# Reading an interface: a small helical binder on a DUF2442 protein

The target is a bacterial DUF2442 domain-containing protein; the sequence shown may be only one domain of it. The binder is a minibinder of 89 residues.

Target sequence: MFSVDVIDVQPMAERKLKLRFSDQQVGIVDVDSIVGEYSGVFSPLLDPGFFQQVRVNDDLGTIMWPNGADLCPDVLYAHATGRTRELLAFSEP
Starting design: RRERILRRAREALEAIRRAAGEVETGSARWNNLMRFYYLVKRIVEILEQPEVDEAAFRAFRDHIKEVHAEADVPPEVRARLEALIREMQ

Backbone model:
């Protein structure tokens, strides 16, 4: 979609993340808005200590928590840049 | 072997795109499907290079294998991901 990788992540309070992308855009995302209900691999993210352990996985080009939970970099980018309407283009034929 | 993997990956992308069409774009369920779409799309991109980055391929293969087992995805998507995983082994 946007053809970007996440290159830096800084965990913040209230399950927010400050992200930098390969096109040098920087933005803050609210993980609550992306995950919704914290189930399965995402349930540990409710613990602030676990949430803080997020890292960029350079091989995957996105963020990942220690249990393998990850998020789509295009979704992250749309939220970080306020361009969530552009995600609709993916759903079009 | 490469062509078989690409065929299974493209089938998985189609199944994920169909499933995404049944849910609200940007919803939590939609975003969860996009996790797998991204991972499978990267497999296709890696295998389509003139020289395949084997380390990158293994990283995405291993991650897909690890996370698909507990994924909350529709049965058709799960079946396609499993077929892809078997082919990548």
């Amino acid at each position: 979609m946007f053809s970007v990788d996440v290159i830096d992540v800084q965990p913040m309070a209230e399950r927010k993340l400050k992200l930098r992308f390969s096109d040098q855009q920087v933005g803050i995302v609210d993980v609550d808005s992306i995950v919704g209900e914290y189930s399965g691999v995402f349930s540990p993210l409710l613990d602030p200590g676990f949430f803080q352990q997020v890292r960029v996985n350079d091989d995957l080009g996105t963020i990942m928590w220690p249990n393998g939970a990850d998020l789509c970099p295009d979704v992250l980018y749309a939220h970080a840049t306020g361009r969530t309407r552009e995600l609709l283009a993916f759903s079009e034929p | 072997r490469r062509e078989r993997i690409l065929r299974r990956a493209r089938e998985a992308l189609e199944a994920i795109r169909r499933a995404a069409g049944e849910v609200e774009t940007g919803s939590a369920r939609w975003n969860n499907l996009m996790r797998f779409y991204y991972l499978v799309k990267r497999i296709v991109e890696i295998l389509e290079q003139p020289e395949v980055d084997e380390a990158a391929f293994r990283a995405f293969r291993d991650h897909i294998k690890e996370v698909h087992a507990e994924a909350d995805v529709p049965p058709e998507v799960r079946a396609r991901l499993e077929a892809l995983i078997r082919e990548m082994q």

The starting design uses three helices. From helix 1, R17 reaches the target's F90. Helix 2 supplies most of the contacts: W30 rests against the target's L87 and F90, M34 sits among its C72, V75 and F90, R35 forms a salt bridge with its D70, and Y38 hydrogen-bonds to the backbone of its L60. On helix 3, F60 and H63 lie against the same L60. The site therefore mixes greasy patches with acidic spots.

Structures and outcomes here are computer predictions, not measurements, and real binding may differ. Each round changes the template, the best design so far.

## Round 1: W30→F, Y37→N, R42→L

What happens when these three helix 2 changes are made together? The complex is predicted to be strongly destabilized, so the template stays. W30 stacks on the target's L87 and F90 and hydrogen-bonds to its S91; Y37 also touches F90, while R42 has no steady contact. The new version has no reliable modelled pose. One likely factor is that asparagine gives up Y37's aromatic surface, but the three effects cannot be separated.

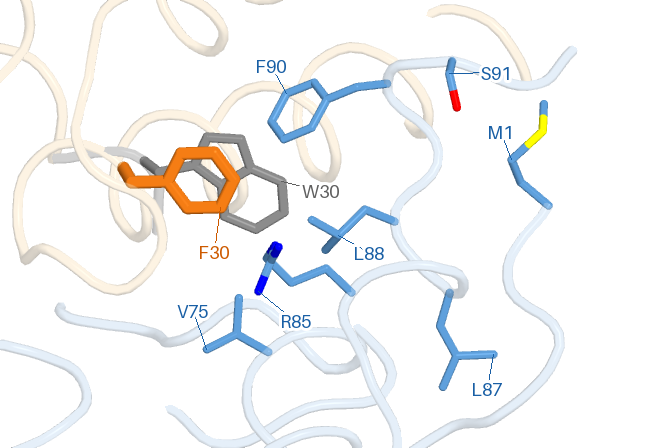
Close-up of W30→F, old side chain gray and new one orange, with target residues including L87, F90 and S91 in blue. Dashes in these pictures mark polar contacts in a single prediction; the text counts only contacts that most of the models share.

## Round 2: M34→F, E70→D

Does an aromatic ring serve at position 34 in helix 2, alongside a shorter acid at 70 in helix 3? The pair is expected to be a weaker binder, and the template stays. F34 keeps M34's contacts with the target's C72, V75 and F90 and adds its M1. Elsewhere, T25 loses its contacts with the target's L87, L88 and S91. Perhaps the rigid ring fits less easily than flexible methionine; the contacts alone don't settle it.

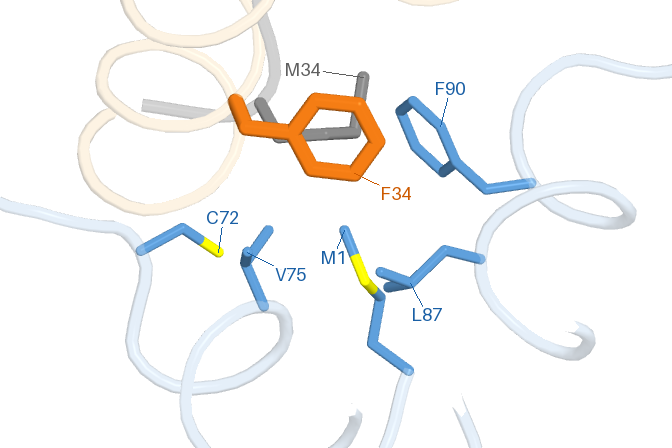
Close-up of M34→F with the target's M1, C72, V75, L87 and F90.

## Round 3: R17→Y, E70→I

Can tyrosine replace arginine at 17 in helix 1, with isoleucine at 70 in helix 3? Predicted affinity is far lower, and neither change is kept. R17 lies along the target's F90 and hydrogen-bonds to its backbone. Y17 turns to the target's S91 and E92 instead, and T25 loses its hydrogen bond to S91. Losing arginine's long, polar reach is a plausible cause, though I70 also gives up a slight contact with the target's V41.

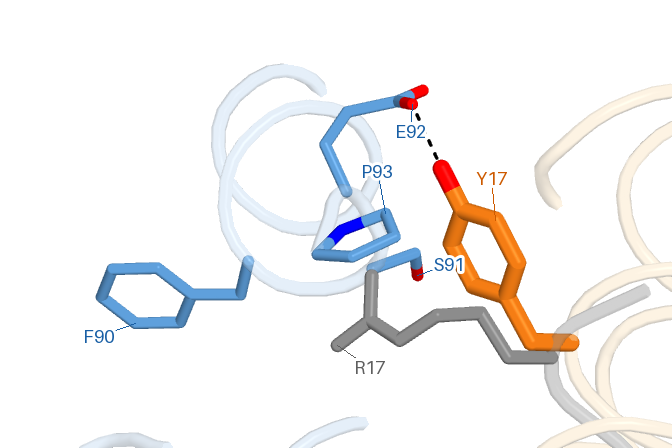
Close-up of R17→Y with the target's F90, S91, E92 and P93.

## Round 4: R35→N, F60→M

How do a shorter, neutral residue at 35 and a flexible one at 60 behave together? The modelled interaction becomes much weaker, and the template is unchanged. In helix 2, R35 pairs with the target's D70 and lies against its F42; in helix 3, F60 covers the target's L60. No dependable pose remains to show new contacts. Asparagine has no charge to offer D70, which probably hurts, but F60→M may contribute.

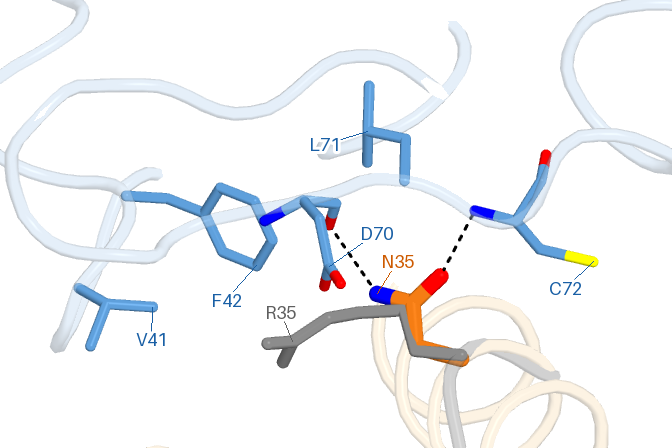
Close-up of R35→N with the target's V41, F42, D70, L71 and C72.

## Round 5: H63→D, E66→D, E70→A

What do three changes along helix 3 do? The complex is predicted to be much less stable, and the template stays. H63 touches the target's L60, M64 and G68 and hydrogen-bonds to its D70, whereas E66 and E70 make only slight contacts. The changed design has no trustworthy pose. An aspartate at 63 would bring negative charge toward the acidic D70, a likely source of repulsion.

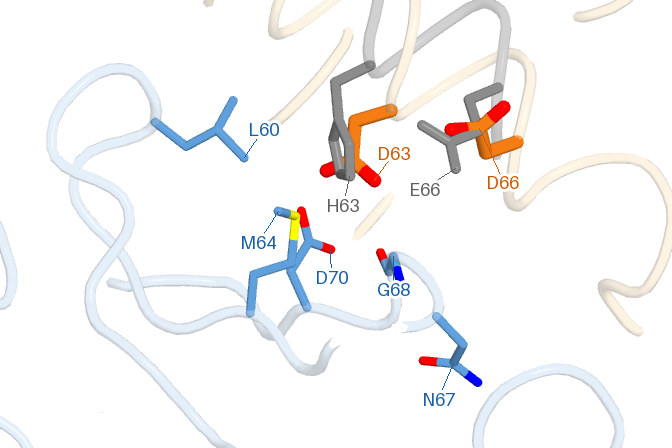
Close-up of H63→D and E66→D with the target's L60, M64, N67, G68 and D70.

## Round 6: T25→I, E70→G

Is a greasy side chain useful at 25, in the loop before helix 2, when glycine sits at 70? Predicted affinity is essentially unchanged, so the template is retained. I25 still meets the target's L88 and S91 but loses T25's hydrogen bond to S91 and its contact with L87. K41 gains a salt bridge with the target's D74, while W30 loses F90 and R35 loses F42. These gains and losses may roughly cancel.

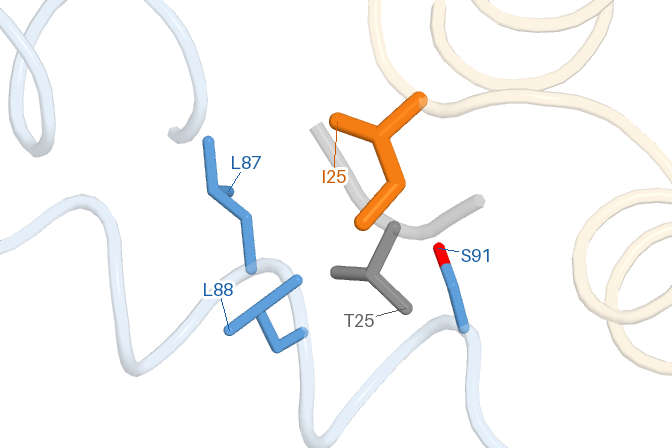
Close-up of T25→I with the target's L87, L88 and S91.

## Round 7: R17→E, K41→L, F60→L

What follows from reversing the charge at 17 while placing leucine at 41 and 60? The result is expected to be a weaker binder, and the template stays. E17 loses R17's hydrogen bond and its contact with the target's F90. L41 only grazes the target's M1, and the binder's new L60 still covers the target's own L60. The loss at 17 is the clearest change, so it is a reasonable suspect, not a proven cause.

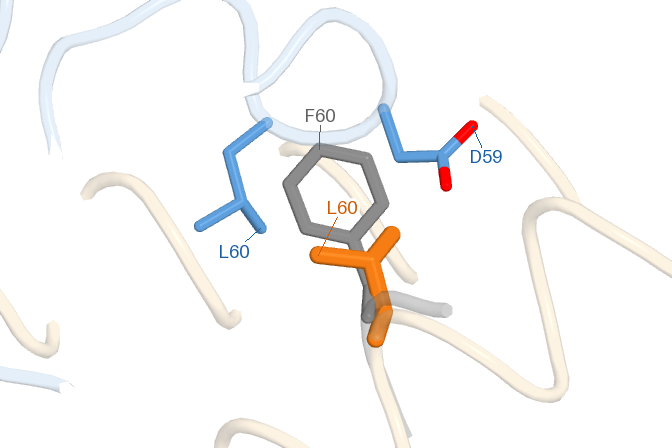
Close-up of F60→L with the target's D59 and L60.

## Round 8: A20→V, Y38→H, V40→T

What do a larger side chain at 20 in helix 1 and two changes in helix 2 bring? Together they are predicted to stabilize the complex, and all three enter the template. V20 now fills space against the target's F90 and S91, where A20 made only slight contact. H38 keeps Y38's hydrogen bond to the backbone of the target's L60 and its contact with P73, adding C72. T40, like V40, has no steady contact. Added greasy surface at 20 may help, but credit belongs to the trio.

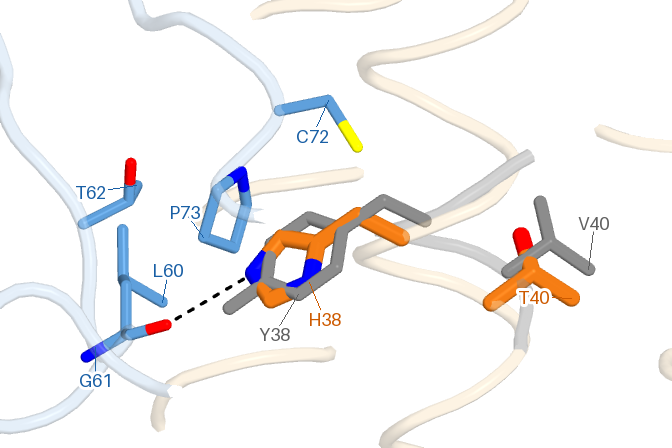
Close-up of Y38→H and V40→T with the target's L60, G61, T62, C72 and P73.

## Round 9: L39→E, F60→Y

Can helix 2 carry an acid at 39 while helix 3 takes a tyrosine at 60? The modelled interaction is much weaker, and the template stands. Y60 gains a hydrogen bond to the backbone of the target's L60 and still leans on that residue. E39, however, places negative charge near the target's D70, and both R35 and H38 lose hydrogen bonds to the target's backbone. Repulsion between the acids is a likely contributor.

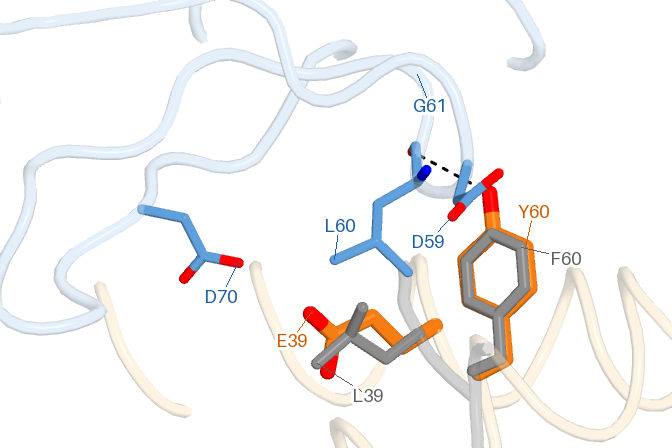
Close-up of F60→Y and L39→E with the target's D59, L60, G61 and D70.

## Round 10: H63→L, V67→K

What if helix 3 becomes greasy at 63 and charged at 67? Predicted affinity is far lower, and both changes are dropped. H63 hydrogen-bonds to the target's D70 and touches its L60; V67 lies against its G68. The new pose is too uncertain to read. Leucine cannot hydrogen-bond to D70 through its side chain, which may matter, although V67→K is not tested separately.

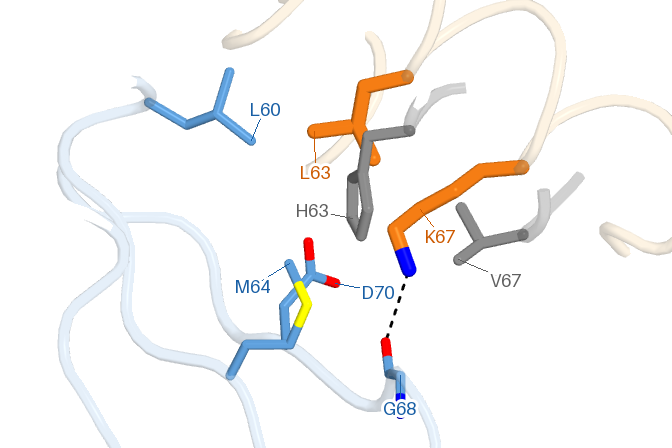
Close-up of H63→L and V67→K with the target's L60, M64, G68 and D70.

## Round 11: G26→S, R35→E, R42→L

How does the design respond to a loop serine and the loss of two helix 2 arginines? It is expected to be a far weaker binder, so the template remains. R35 pairs with the target's D70, R42 with its D5, and G26 sits close to I34, V35 and G36. No clear pose survives. R35→E sets acid against acid, and R42→L removes another positive charge, so lost charge pairing is the likeliest explanation.

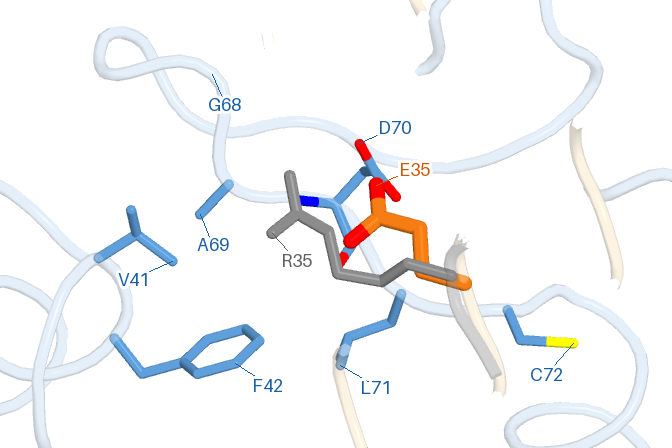
R35→E laid onto the earlier design's pose, with target residues including F42, G68, D70 and C72.

## Round 12: V20→L, R35→K

Will a longer greasy residue at 20 and a lysine at 35 do the same jobs? The pair is predicted to destabilize the complex, and the template stays. K35 keeps the salt bridge with the target's D70 but loses the hydrogen bonds to the backbone of G68 and D70. L20 keeps F90 but not S91, and the whole pose shifts. Lysine's single charged amine offers fewer hydrogen-bonding options than arginine, a possible reason.

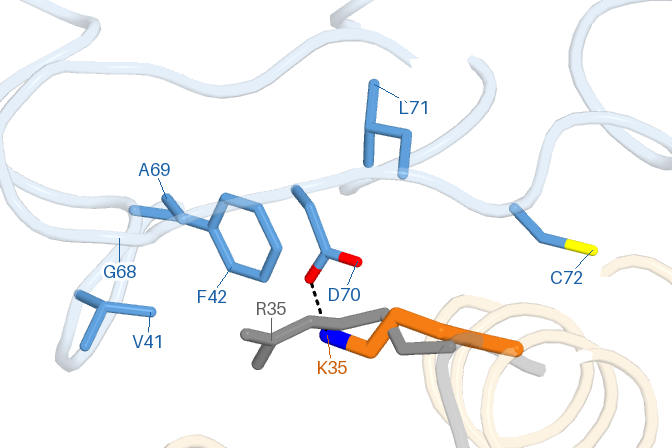
Close-up of R35→K, made with V20→L, showing target residues including F42, G68, D70 and C72.

## Round 13: R35→K, K41→R, F60→L

What does lysine at 35 do with arginine at 41 and leucine at 60? Predicted affinity is lower, and nothing carries forward. K35 again holds the target's D70 without the backbone hydrogen bonds. R41 gains a salt bridge with the target's D74, yet L60 on the binder loses F60's contact with the target's D59. The new charge pair evidently does not make up for the rest, though the contacts don't single out one culprit.

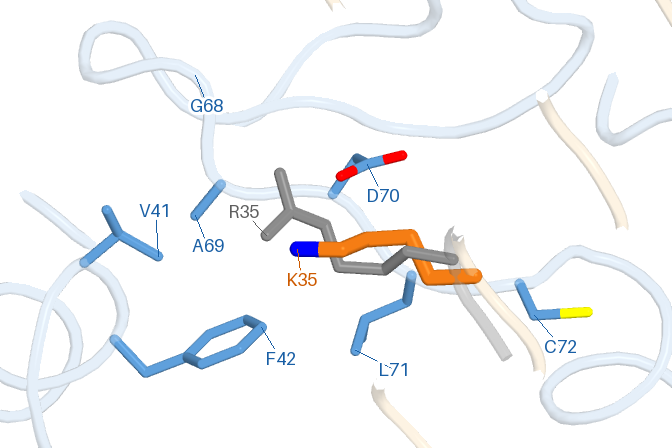
Close-up of R35→K, made with K41→R and F60→L, showing target residues including F42, G68, D70 and C72.

## Round 14: M34→Y, F60→V, H63→L

Can tyrosine at 34 work with two smaller or greasier residues on helix 3? The complex is predicted to be much less stable, and the template holds. Y34 actually gains contacts with the target's M1 and L87, including a hydrogen bond to L87's backbone. Meanwhile V60 only skims the target's L60, and L63 loses the hydrogen bond to D70. The weakened helix 3 side is a plausible cause.

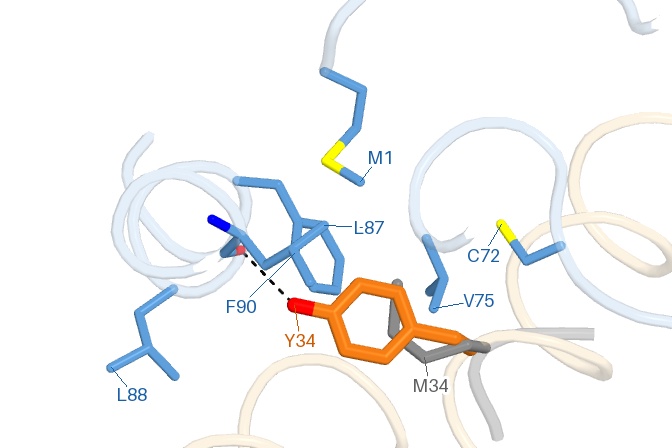
Close-up of M34→Y with the target's M1, C72, V75, L87, L88 and F90.

## Round 15: M34→I, R35→Q

What if these neighbors in helix 2 become a branched residue and a neutral one? The modelled interaction is far weaker, and the template is kept. M34 fills the space by the target's C72, V75 and F90, while R35 pairs with D70. The changed pair yields no pose worth interpreting. Glutamine stays polar but cannot form R35's salt bridge, a likely part of the loss.

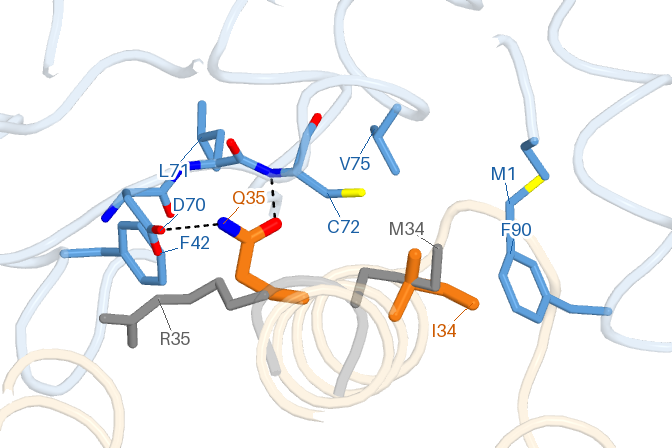
Close-up of R35→Q and M34→I with target residues including F42, D70, C72, V75 and F90.

## Round 16: V20→I, A28→K

Does extra bulk at 20 combine well with a lysine at 28, early in helix 2? The design is expected to be a weaker binder, so the template stays. I20 keeps V20's contacts with the target's F90 and S91, and K28 gains a hydrogen bond to S39. R42, though, loses its hydrogen bond to the backbone of the target's V4. The listed contacts don't fully explain the decline.

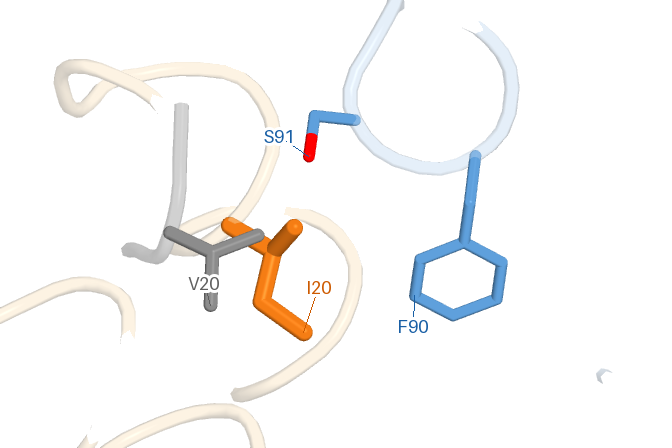
Close-up of V20→I with the target's F90 and S91.

## Round 17: R17→K, R35→S

Can a lysine at 17 and a small serine at 35 stand in for two arginines? Predicted affinity is lower, and both arginines remain in the template. K17 still touches the target's F90 and hydrogen-bonds to its backbone. S35 keeps only a hydrogen bond to D70, losing the salt bridge and the contact with F42. The shorter, uncharged serine is the likelier weak point.

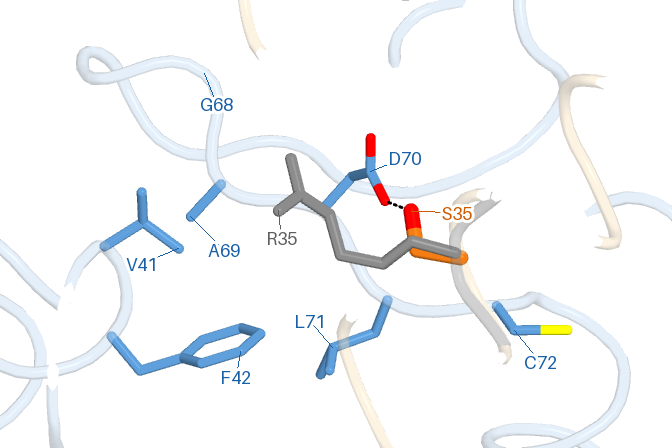
Close-up of R35→S with target residues including F42, G68, D70 and C72.

## Round 18: T25→V, L33→A

How does a greasy loop residue at 25 fare with a smaller one at 33 in helix 2? The two are predicted to stabilize the complex, and both join the template. V25 keeps T25's contact with the target's L88; position 33 has no steady contact before or after. H63 also gains contact with the target's D70. Valine may suit the greasy L88 better than threonine, but the contacts barely account for the gain.

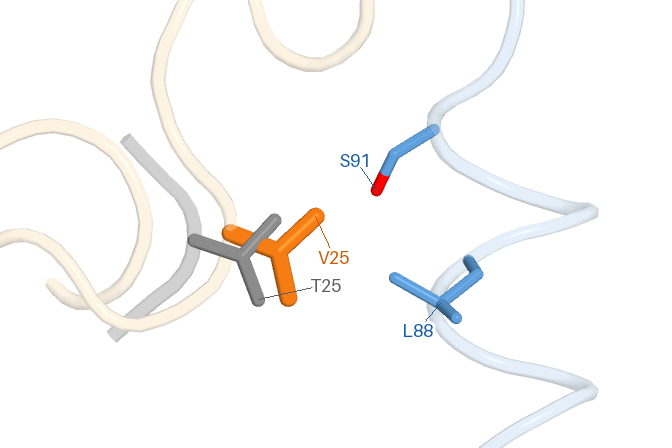
Close-up of T25→V with the target's L88 and S91.

## Round 19: N31→L, H63→R

What do a greasy residue at 31 in helix 2 and a positive one at 63 in helix 3 do? The pair is expected to be a stronger binder, and both changes are adopted. L31 trades N31's hydrogen bond to the backbone of the target's I34 for contact with I34, V35 and F42. R63 forms a salt bridge with D70, hydrogen-bonds to G68's backbone and touches L60 and M64. Matching grease with grease and charge with opposite charge fits both sites, though their shares are unknown.

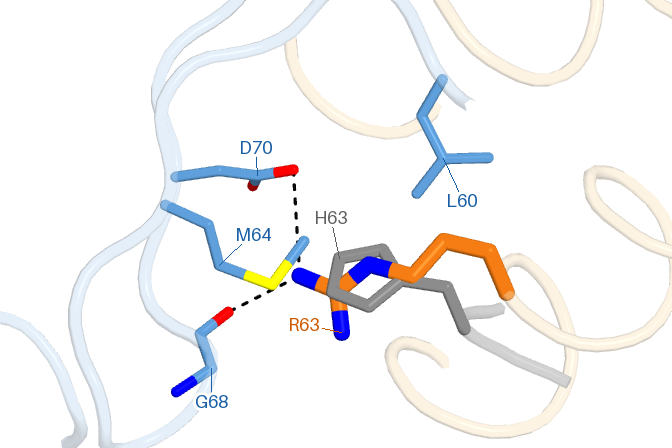
Close-up of H63→R with the target's L60, M64, G68 and D70.

## The design that comes out ahead

The last template is the overall best, with a predicted affinity far above the starting design's. It carries A20→V, T25→V, N31→L, L33→A, Y38→H, V40→T and H63→R.

Final design: RRERILRRAREALEAIRRAVGEVEVGSARWLNAMRFYHLTKRIVEILEQPEVDEAAFRAFRDRIKEVHAEADVPPEVRARLEALIREMQ

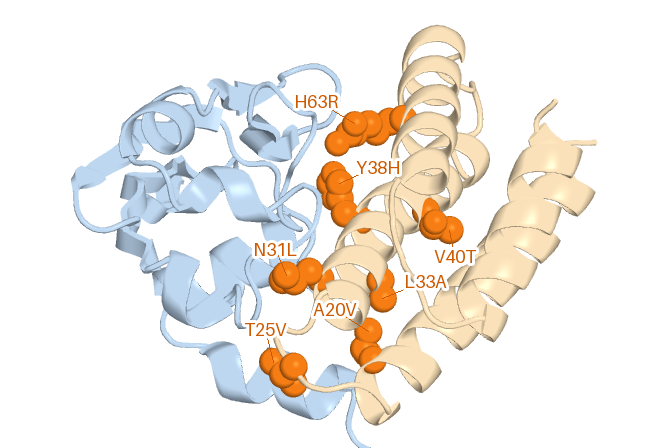
The whole final complex, target pale blue and binder pale orange, with side chains that differ from the start as orange spheres.

## What this target wants from a binder

The predictions favor a helix 2 that carries most of the interface. W30, L31 and M34 cover greasy ground around the target's I34, V35, F42, C72, V75, L87 and F90. Phenylalanine, tyrosine and isoleucine at 34 all appear in weaker designs, so methionine is the safer choice, although each came with another change.

The acidic D70 calls for positive charge. Arginine at 35 is favored: asparagine, glutamate, glutamine, lysine and serine all occur in losing rounds, even where lysine keeps the salt bridge. Arginine at 63 adds a second partner, while aspartate and leucine there accompany large losses. K41 and R42 face the target's D74 and D5 in the final model, and an acid at 39 looks risky.

At the edges, R17 and V20 meet F90, and F60 covers the target's L60. No replacement tried for R17 or F60 comes out ahead, nor does leucine or isoleucine at 20. H38 adds a hydrogen bond to L60's backbone. Position 25 tolerates greasy residues, with valine in a winning pair.

Above all, avoid placing acids near D70 or giving up aromatic and greasy cover for small polar groups. Because every round combines changes, these are leanings to test one at a time, not settled rules.